# Side-chain changes in a minibinder against an ASCH domain-containing protein

The target was an ASCH domain-containing protein from Bacillota.

Target sequence: MKAITILQPWASLIACGVKQIETRGWATKYRGEIAIHAGVGKQFMQLAKAEPLSSALKANGFKYLSYIDIDKKKYFLPFGAMIAIAEIVDCAKMVGCTLDNVNNGHKLISVTLENGHVVSGNELEFGDYTLGRYAWILANVRRIEPIPAKGMQRIWEWNGP

Starting binder sequence: LAFTEKELKDAFELVKNKKIAREVFDTEDDAMEYVSYFSKYVEKYGGFKPRFRILSKNGKFYVASFRLPN

Computed backbone of the complex, before any changes:
């Protein structure tokens, strides 16, 4: 089965279905089933305490598995494991964006993909939407009990336990 | 800068009159710098906050600037 490694908290956001797009600097032609591997890296766990990520994780079943306290190093999200099965249904380049002027900068309102899809709302907070990057559109996400596994780069072949 | 004061002024006149101002840049950095400067120009002389659309096409970055409807 194909797999992809995603750092927390983004791997769990996919697993609970609120993050439907994986963002990458590279495109893929692969379509079909893919295992979501939660990487071992903890460098971005502080983000799980901020909105909209915090409420999304808590509301979708991680409140019983997840107490996130970076200063006390309590990380109740799964790491180094397969946590979901999803399907890659499309891969499209980020070709346009809409920006509002706000105090001390600009707010990203939407991103247009080359396939005509428009990304907006909280999804924009769950990835890197720099123009020229790629949106991997996910569907049919199902959570699984975590299966310990070592991750690899890019799309890799997972042969199971 | 990849743009001039005259270009800011001309774009402002279009946007102030509810038209779309359009500019083209070679890099995303130049486009974003223009967005920053034009935002400040419009707020200073027009008293409103513009909206921007940026399109990357054929290695160029097209910036459309406009006034939001009321």
């Amino acid at each position: 089965m194909k797999a992809i490694t995603i750092l927390q908290p983004w791997a769990s956001l996919i697993a609970c279905g609120v993050k439907q797009i994986e963002t990458r600097g590279w495109a893929t032609k692969y379509r079909g089933e893919i295992a979501i591997h939660a990487g071992v890296g903890k460098q971005f766990m502080q983000l799980a305490k901020a909105e909209p990520l915090s409420s999304a994780l808590k509301a979708n079943g991680f409140k019983y598995l997840s107490y996130i306290d970076i200063d006390k190093k309590k990380y109740f999200l799964p790491f180094g494991a397969m946590i979901a099965i999803a399907e890659i249904v499309d891969c499209a380049k980020m070709v346009g964006c809409t920006l509002d002027n706000v105090n001390n900068g600009h707010k990203l309102i939407s991103v247009t993909l080359e396939n005509g899809h428009v990304v907006s709302g909280n999804e924009l907070e769950f990835g890197d939407y720099t123009l020229g990057r790629y949106a991997w559109i996910l569907a049919n996400v199902r959570r699984i009990e975590p299966i310990p596994a070592k991750g690899m780069q890019r799309i890799w072949e997972w042969n199971g336990p | 800068l990849a743009f001039t004061e005259k270009e800011l002024k001309d774009a402002f006149e279009l946007v102030k009159n509810k038209k779309i101002a359009r500019e083209v840049f070679d890099t995303e950095d130049d486009a974003m710098e223009y967005v920053s400067y034009f935002s400040k120009y419009v707020e200073k002389y027009g008293g409103f906050k513009p909206r921007f659309r940026i399109l990357s096409k054929n290695g160029k970055f097209y910036v459309a600037s406009f006034r939001l409807p009321n």

All structures and binding effects here were computed, not measured.

## Design 1: E28→N

Binder E28, in helix 2, rested against target L131. Introducing E28→N was predicted to raise binding greatly, and this design became the parent sequence, the basis for further changes. N28 only grazed target T130 and L131, while binder M32 gained contact with target H106, and binder V35 with target L99. A shorter, neutral side chain may have let the helix settle better.

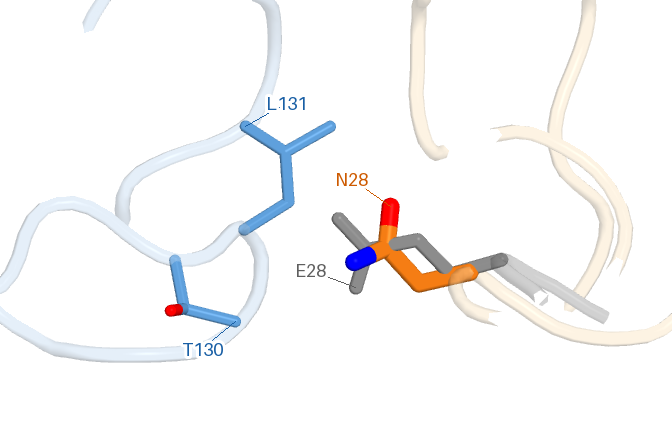
E28→N beside target T130 and L131, with the old side chain gray, the new one orange and target residues blue. Dashes in these pictures mark polar contacts in a single prediction; the description keeps to bonds found in a majority of the models.

## Design 2: S39→N

Binder S39, in helix 2, hydrogen-bonded to target N101. Once S39→N was introduced, the modelled interaction weakened. Asparagine kept that bond and added one to the backbone of target G105, but binder V35 and I54 lost contact with target H106 and L99, respectively. The extra bulk probably disturbed neighbouring packing.

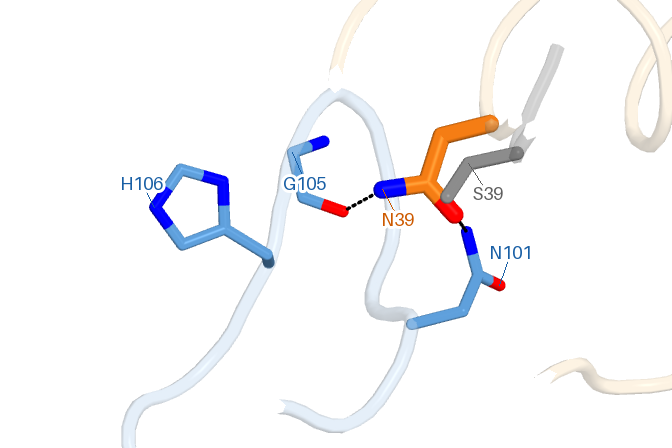
S39→N beside target N101, G105 and H106.

## Design 3: S39→Q

The same serine, partner to target N101, became glutamine. The prediction was a far poorer binder than the parent sequence. Q39 made the same bonds as asparagine and also leaned on target H106, yet the same packing disappeared elsewhere. Apparently, longer side chains fitted progressively worse here.

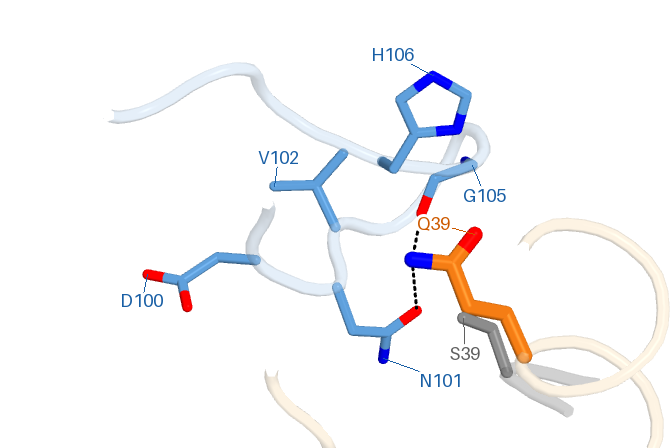
S39→Q among target D100, N101, V102, G105 and H106.

## Design 4: I54→H

Binder I54, in strand 2, paired its backbone with target C97 and nestled among target C97, L99 and L131. In the presence of I54→H, computed binding appeared greatly diminished. The variant could not be placed reliably, but a polar ring plausibly suited this hydrophobic patch poorly.

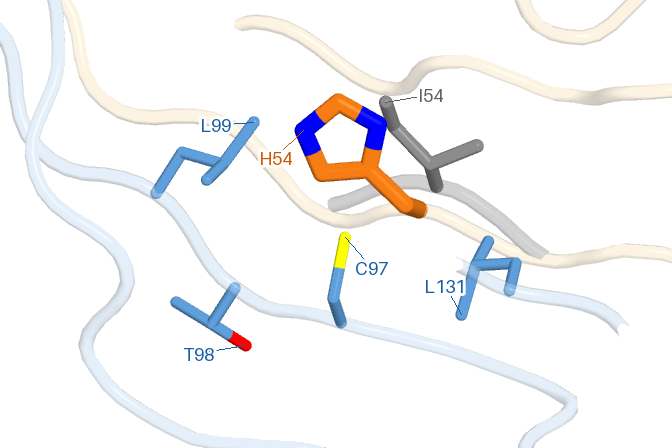
I54→H laid onto the parent sequence's pose, with target C97, T98, L99 and L131.

## Design 5: V35→Y

Binder V35, in helix 2, lay against target L99 and H106. The V35→Y variant was expected to associate much less readily than the parent sequence. Tyrosine touched target L99 and hydrogen-bonded to the backbone of target D100, but the binder shifted, and its P50 lost backbone pairing with target N101. The ring was probably too large.

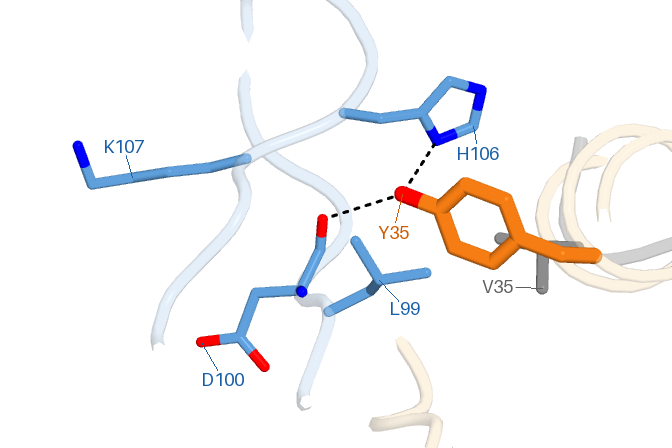
V35→Y with target L99, D100, H106 and K107.

## Design 6: R53→L

Binder R53, in strand 2, only brushed target C97 and T98. Predicted binding with R53→L worsened sharply. No dependable model of the complex emerged, and arginine's light contacts did not explain so large a loss.

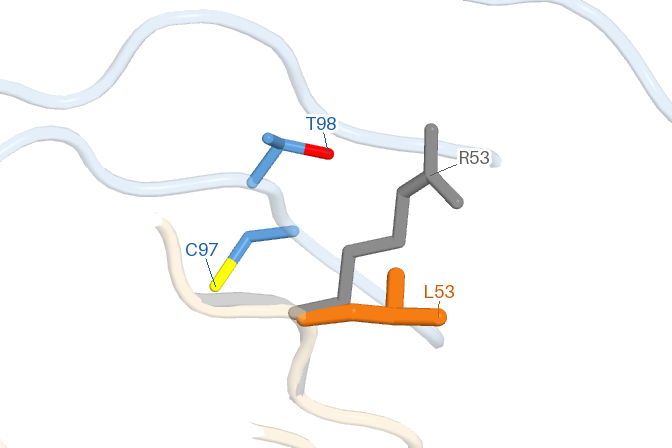
R53→L near target C97 and T98.

## Design 7: S36→Q

Binder S36, in helix 2, scarcely reached target H106. Introducing S36→Q lowered computed binding. Glutamine came into no firmer contact, while binder M32 parted from target H106 and binder V35 from target L99. The longer side chain may have nudged the helix.

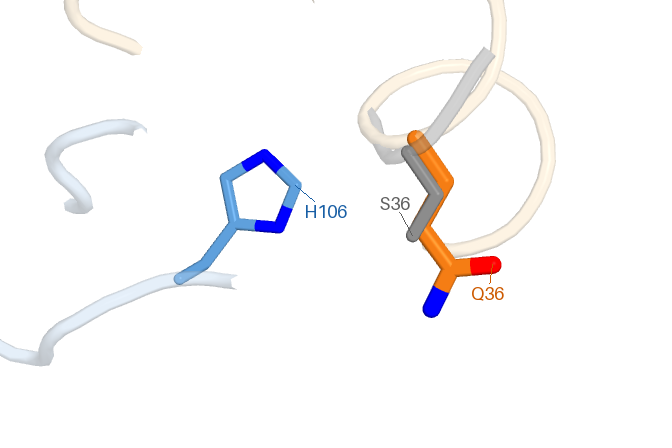
S36→Q beside target H106.

## Design 8: K49→N

Binder K49, in a loop, made glancing contact with target N101. Once K49→N was introduced, the predicted interaction weakened greatly. Asparagine grazed the same residue and no other contact changed, leaving the result unexplained.

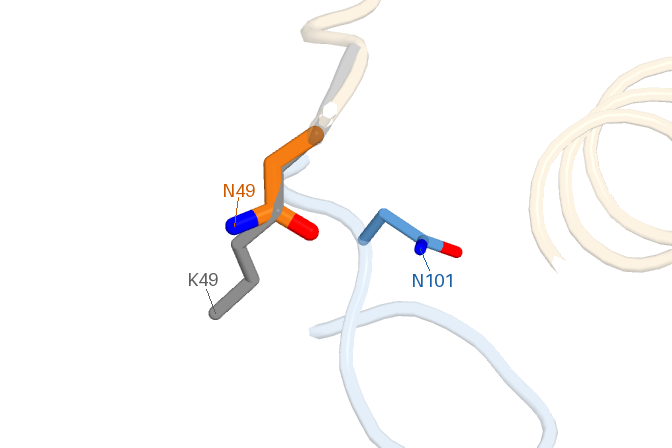
K49→N near target N101.

## Design 9: S56→I

Binder S56, in strand 2, lay against target V95 and paired with its backbone. With S56→I, the binder was predicted to be roughly on par with the parent sequence, and the change was not kept. Isoleucine preserved those contacts and reached target L131, without evident benefit.

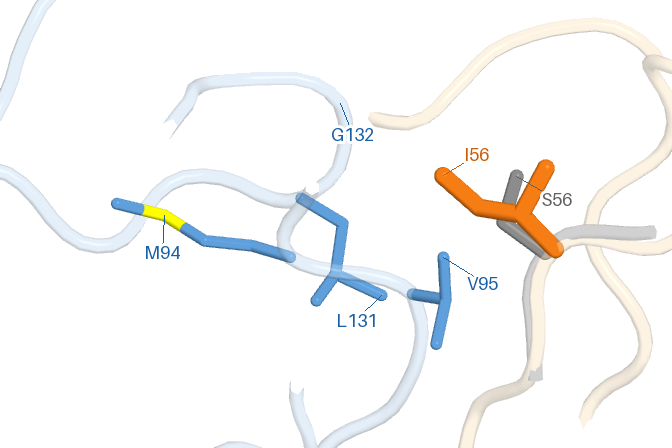
S56→I with target M94, V95, L131 and G132.

## Design 10: M32→L

Binder M32, in helix 2, spanned target L99 and H106. In the presence of M32→L, modelled binding appeared diminished. Leucine merely skimmed target L99, and binder P50 lost its pairing with target N101. Although hydrophobic, branched leucine probably lacked methionine's reach and flexibility.

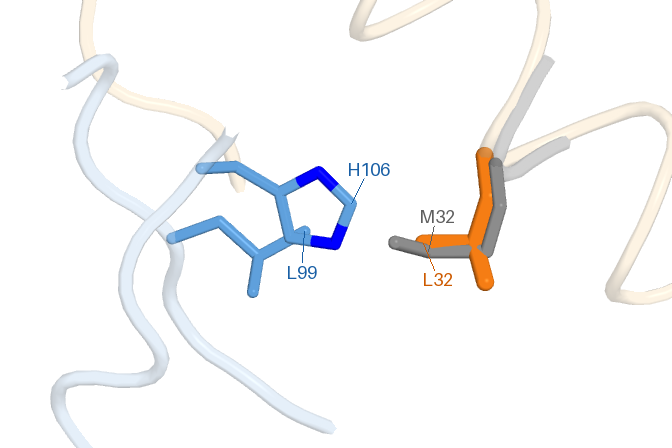
M32→L beside target L99 and H106.

## Design 11: L55→V

Binder L55, in strand 2, lightly touched target V95 and G96. The L55→V variant was expected to associate less readily than the parent sequence. Valine made similarly faint contacts, but binder V35 and F52 came away from target L99, suggesting an indirect effect on packing.

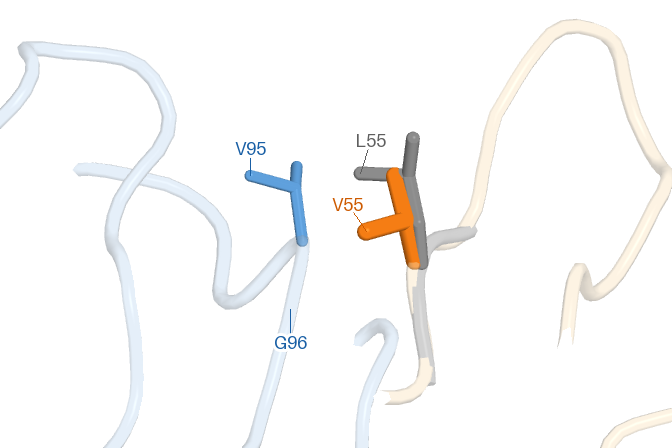
L55→V near target V95 and G96.

## Design 12: S56→L

Binder S56, still paired with and resting on target V95, became leucine. Predicted binding with S56→L improved, and this design became the parent sequence. Leucine retained the serine's contacts and added hydrophobic packing against target L131. Isoleucine had reached the same residues without a gain, so shape probably mattered: leucine branches farther from the backbone and may have fitted more comfortably.

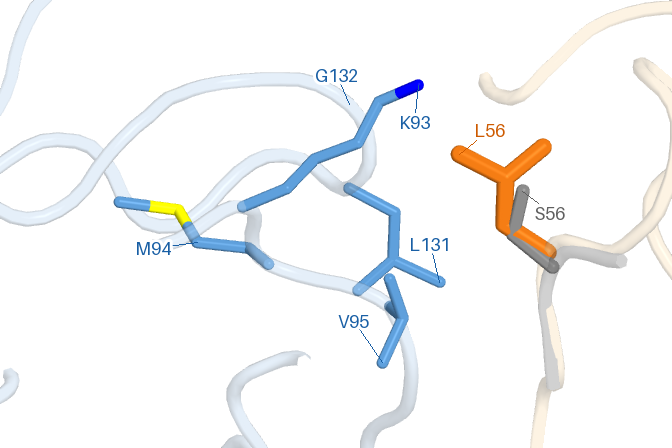
S56→L among target K93, M94, V95, L131 and G132.

## Design 13: E43→A

Binder E43, in helix 2, just brushed target N104. Introducing E43→A left predicted binding about the same, and the parent sequence was retained. Alanine made the same marginal contact, suggesting that glutamate's charge and length contributed little here.

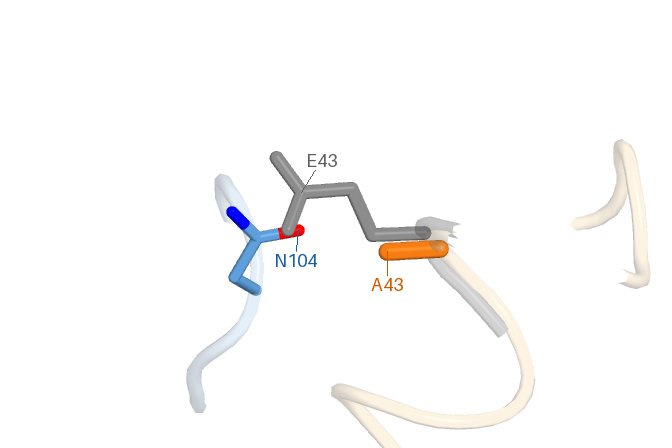
E43→A beside target N104.

## Design 14: R51→Y

Binder R51, in strand 2, lay along target T98 and formed a salt bridge with target D100. Once R51→Y was introduced, the modelled interaction weakened sharply. Tyrosine rested on target D100, and binder P50 lost its pairing with target N101. A neutral ring could not complement the aspartate's charge, which likely contributed to the loss.

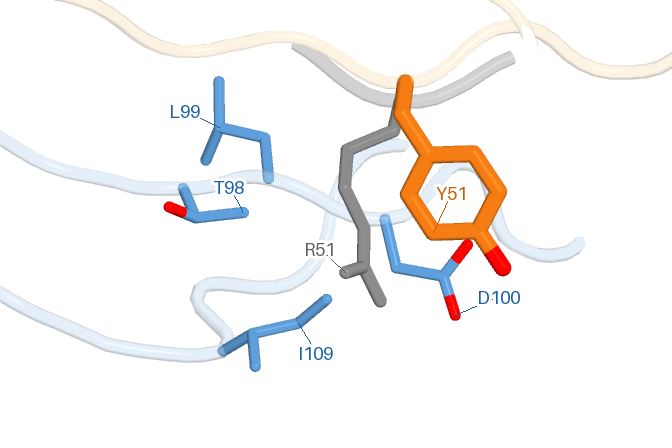
R51→Y with target T98, L99, D100 and I109.

## Design 15: F61→V

Binder F61 reached from strand 3 to target L131. F61→V gave what was predicted to be a far poorer binder than the parent sequence. Valine made no lasting target contact, and binder V35 and F52 lost their hold on target L99. The large ring probably both covered target L131 and supported nearby packing.

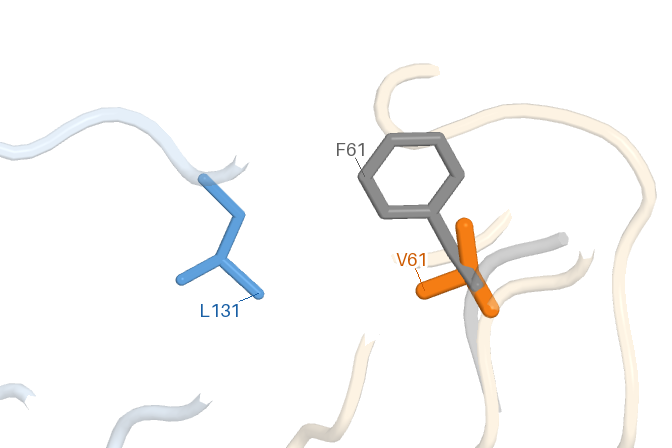
F61→V near target L131.

## Design 16: M32→E

Binder M32, lying against target L99 and H106, became glutamate. In the presence of M32→E, computed binding appeared greatly diminished. E32 found no consistent partner, while binder F52 and L56 separated from target L99 and L131, respectively. Together with M32→L, this suggested that the position needed both reach and nonpolar character.

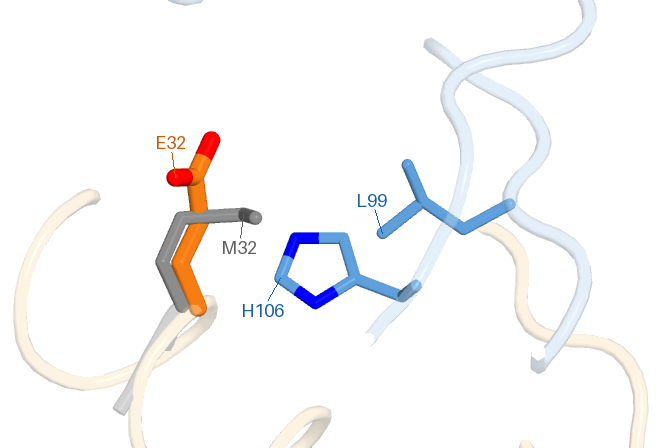
M32→E beside target L99 and H106.

## Design 17: I54→K

Binder I54, seated among target C97, L99 and L131, became lysine. This variant was expected to associate far less readily than the parent sequence. Lysine kept the backbone pairing and touched target C97 and L131, but not L99. As with histidine, placing a polar group against this hydrophobic surface was probably costly.

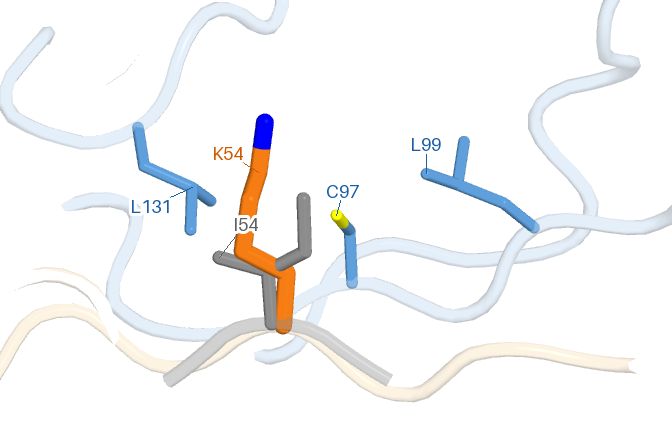
I54→K with target C97, L99 and L131.

## Design 18: P50→V

Binder P50, at the start of strand 2, rested on target N101 and paired with its backbone. Predicted binding with P50→V improved, and the change was kept. V50 preserved the pairing, and its backbone formed a further hydrogen bond to target N101. Unlike proline, valine has a backbone NH to donate, which may explain the gain. Binder E43 and R53 also settled against target N103 and T98, respectively, although binder V35 left target L99.

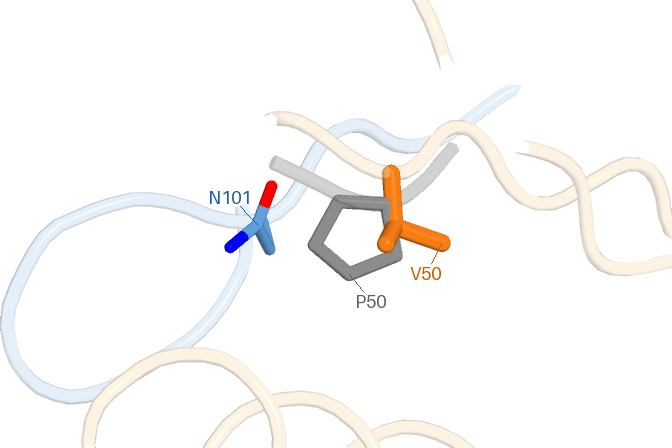
P50→V beside target N101.

## The final sequence: E28→N/P50→V/S56→L

The best design overall carried E28→N/P50→V/S56→L and was predicted, in a confidently modelled complex, to bind far better than the starting binder.

Final binder sequence: LAFTEKELKDAFELVKNKKIAREVFDTNDDAMEYVSYFSKYVEKYGGFKVRFRILLKNGKFYVASFRLPN

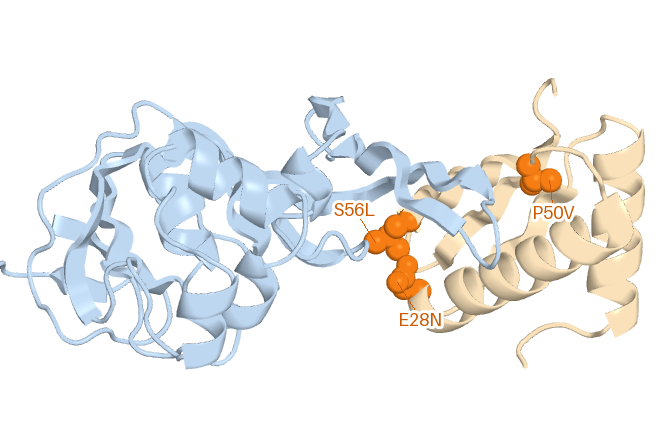
The whole final complex, with the target pale blue, the binder pale orange and the E28→N/P50→V/S56→L side chains as orange spheres.

## What this target wanted from a binder

The predictions favored a strand running along the target's own, with binder positions 50, 52, 54 and 56 pairing through their backbones with target N101, L99, C97 and V95, respectively. Valine was preferred to proline at binder position 50, and arginine at 51 complemented target D100.

They also favored hydrophobic side chains of the right shape over target V95, C97, L99 and L131. On the binder, this meant flexible methionine at 32, isoleucine at 54, leucine at 56 and phenylalanine at 61. Elsewhere, helix 2 fared best with compact residues: asparagine at 28, valine at 35 and serine at 36 and 39. Position 43 tolerated alanine.

The models argued against polar or charged groups at binder positions 32 and 54, a small side chain at 61, and added bulk at 35, 36 or 39, even when it brought a new hydrogen bond. They also favored keeping binder K49, R53 and L55, whose light contacts understated the predicted cost of changing them.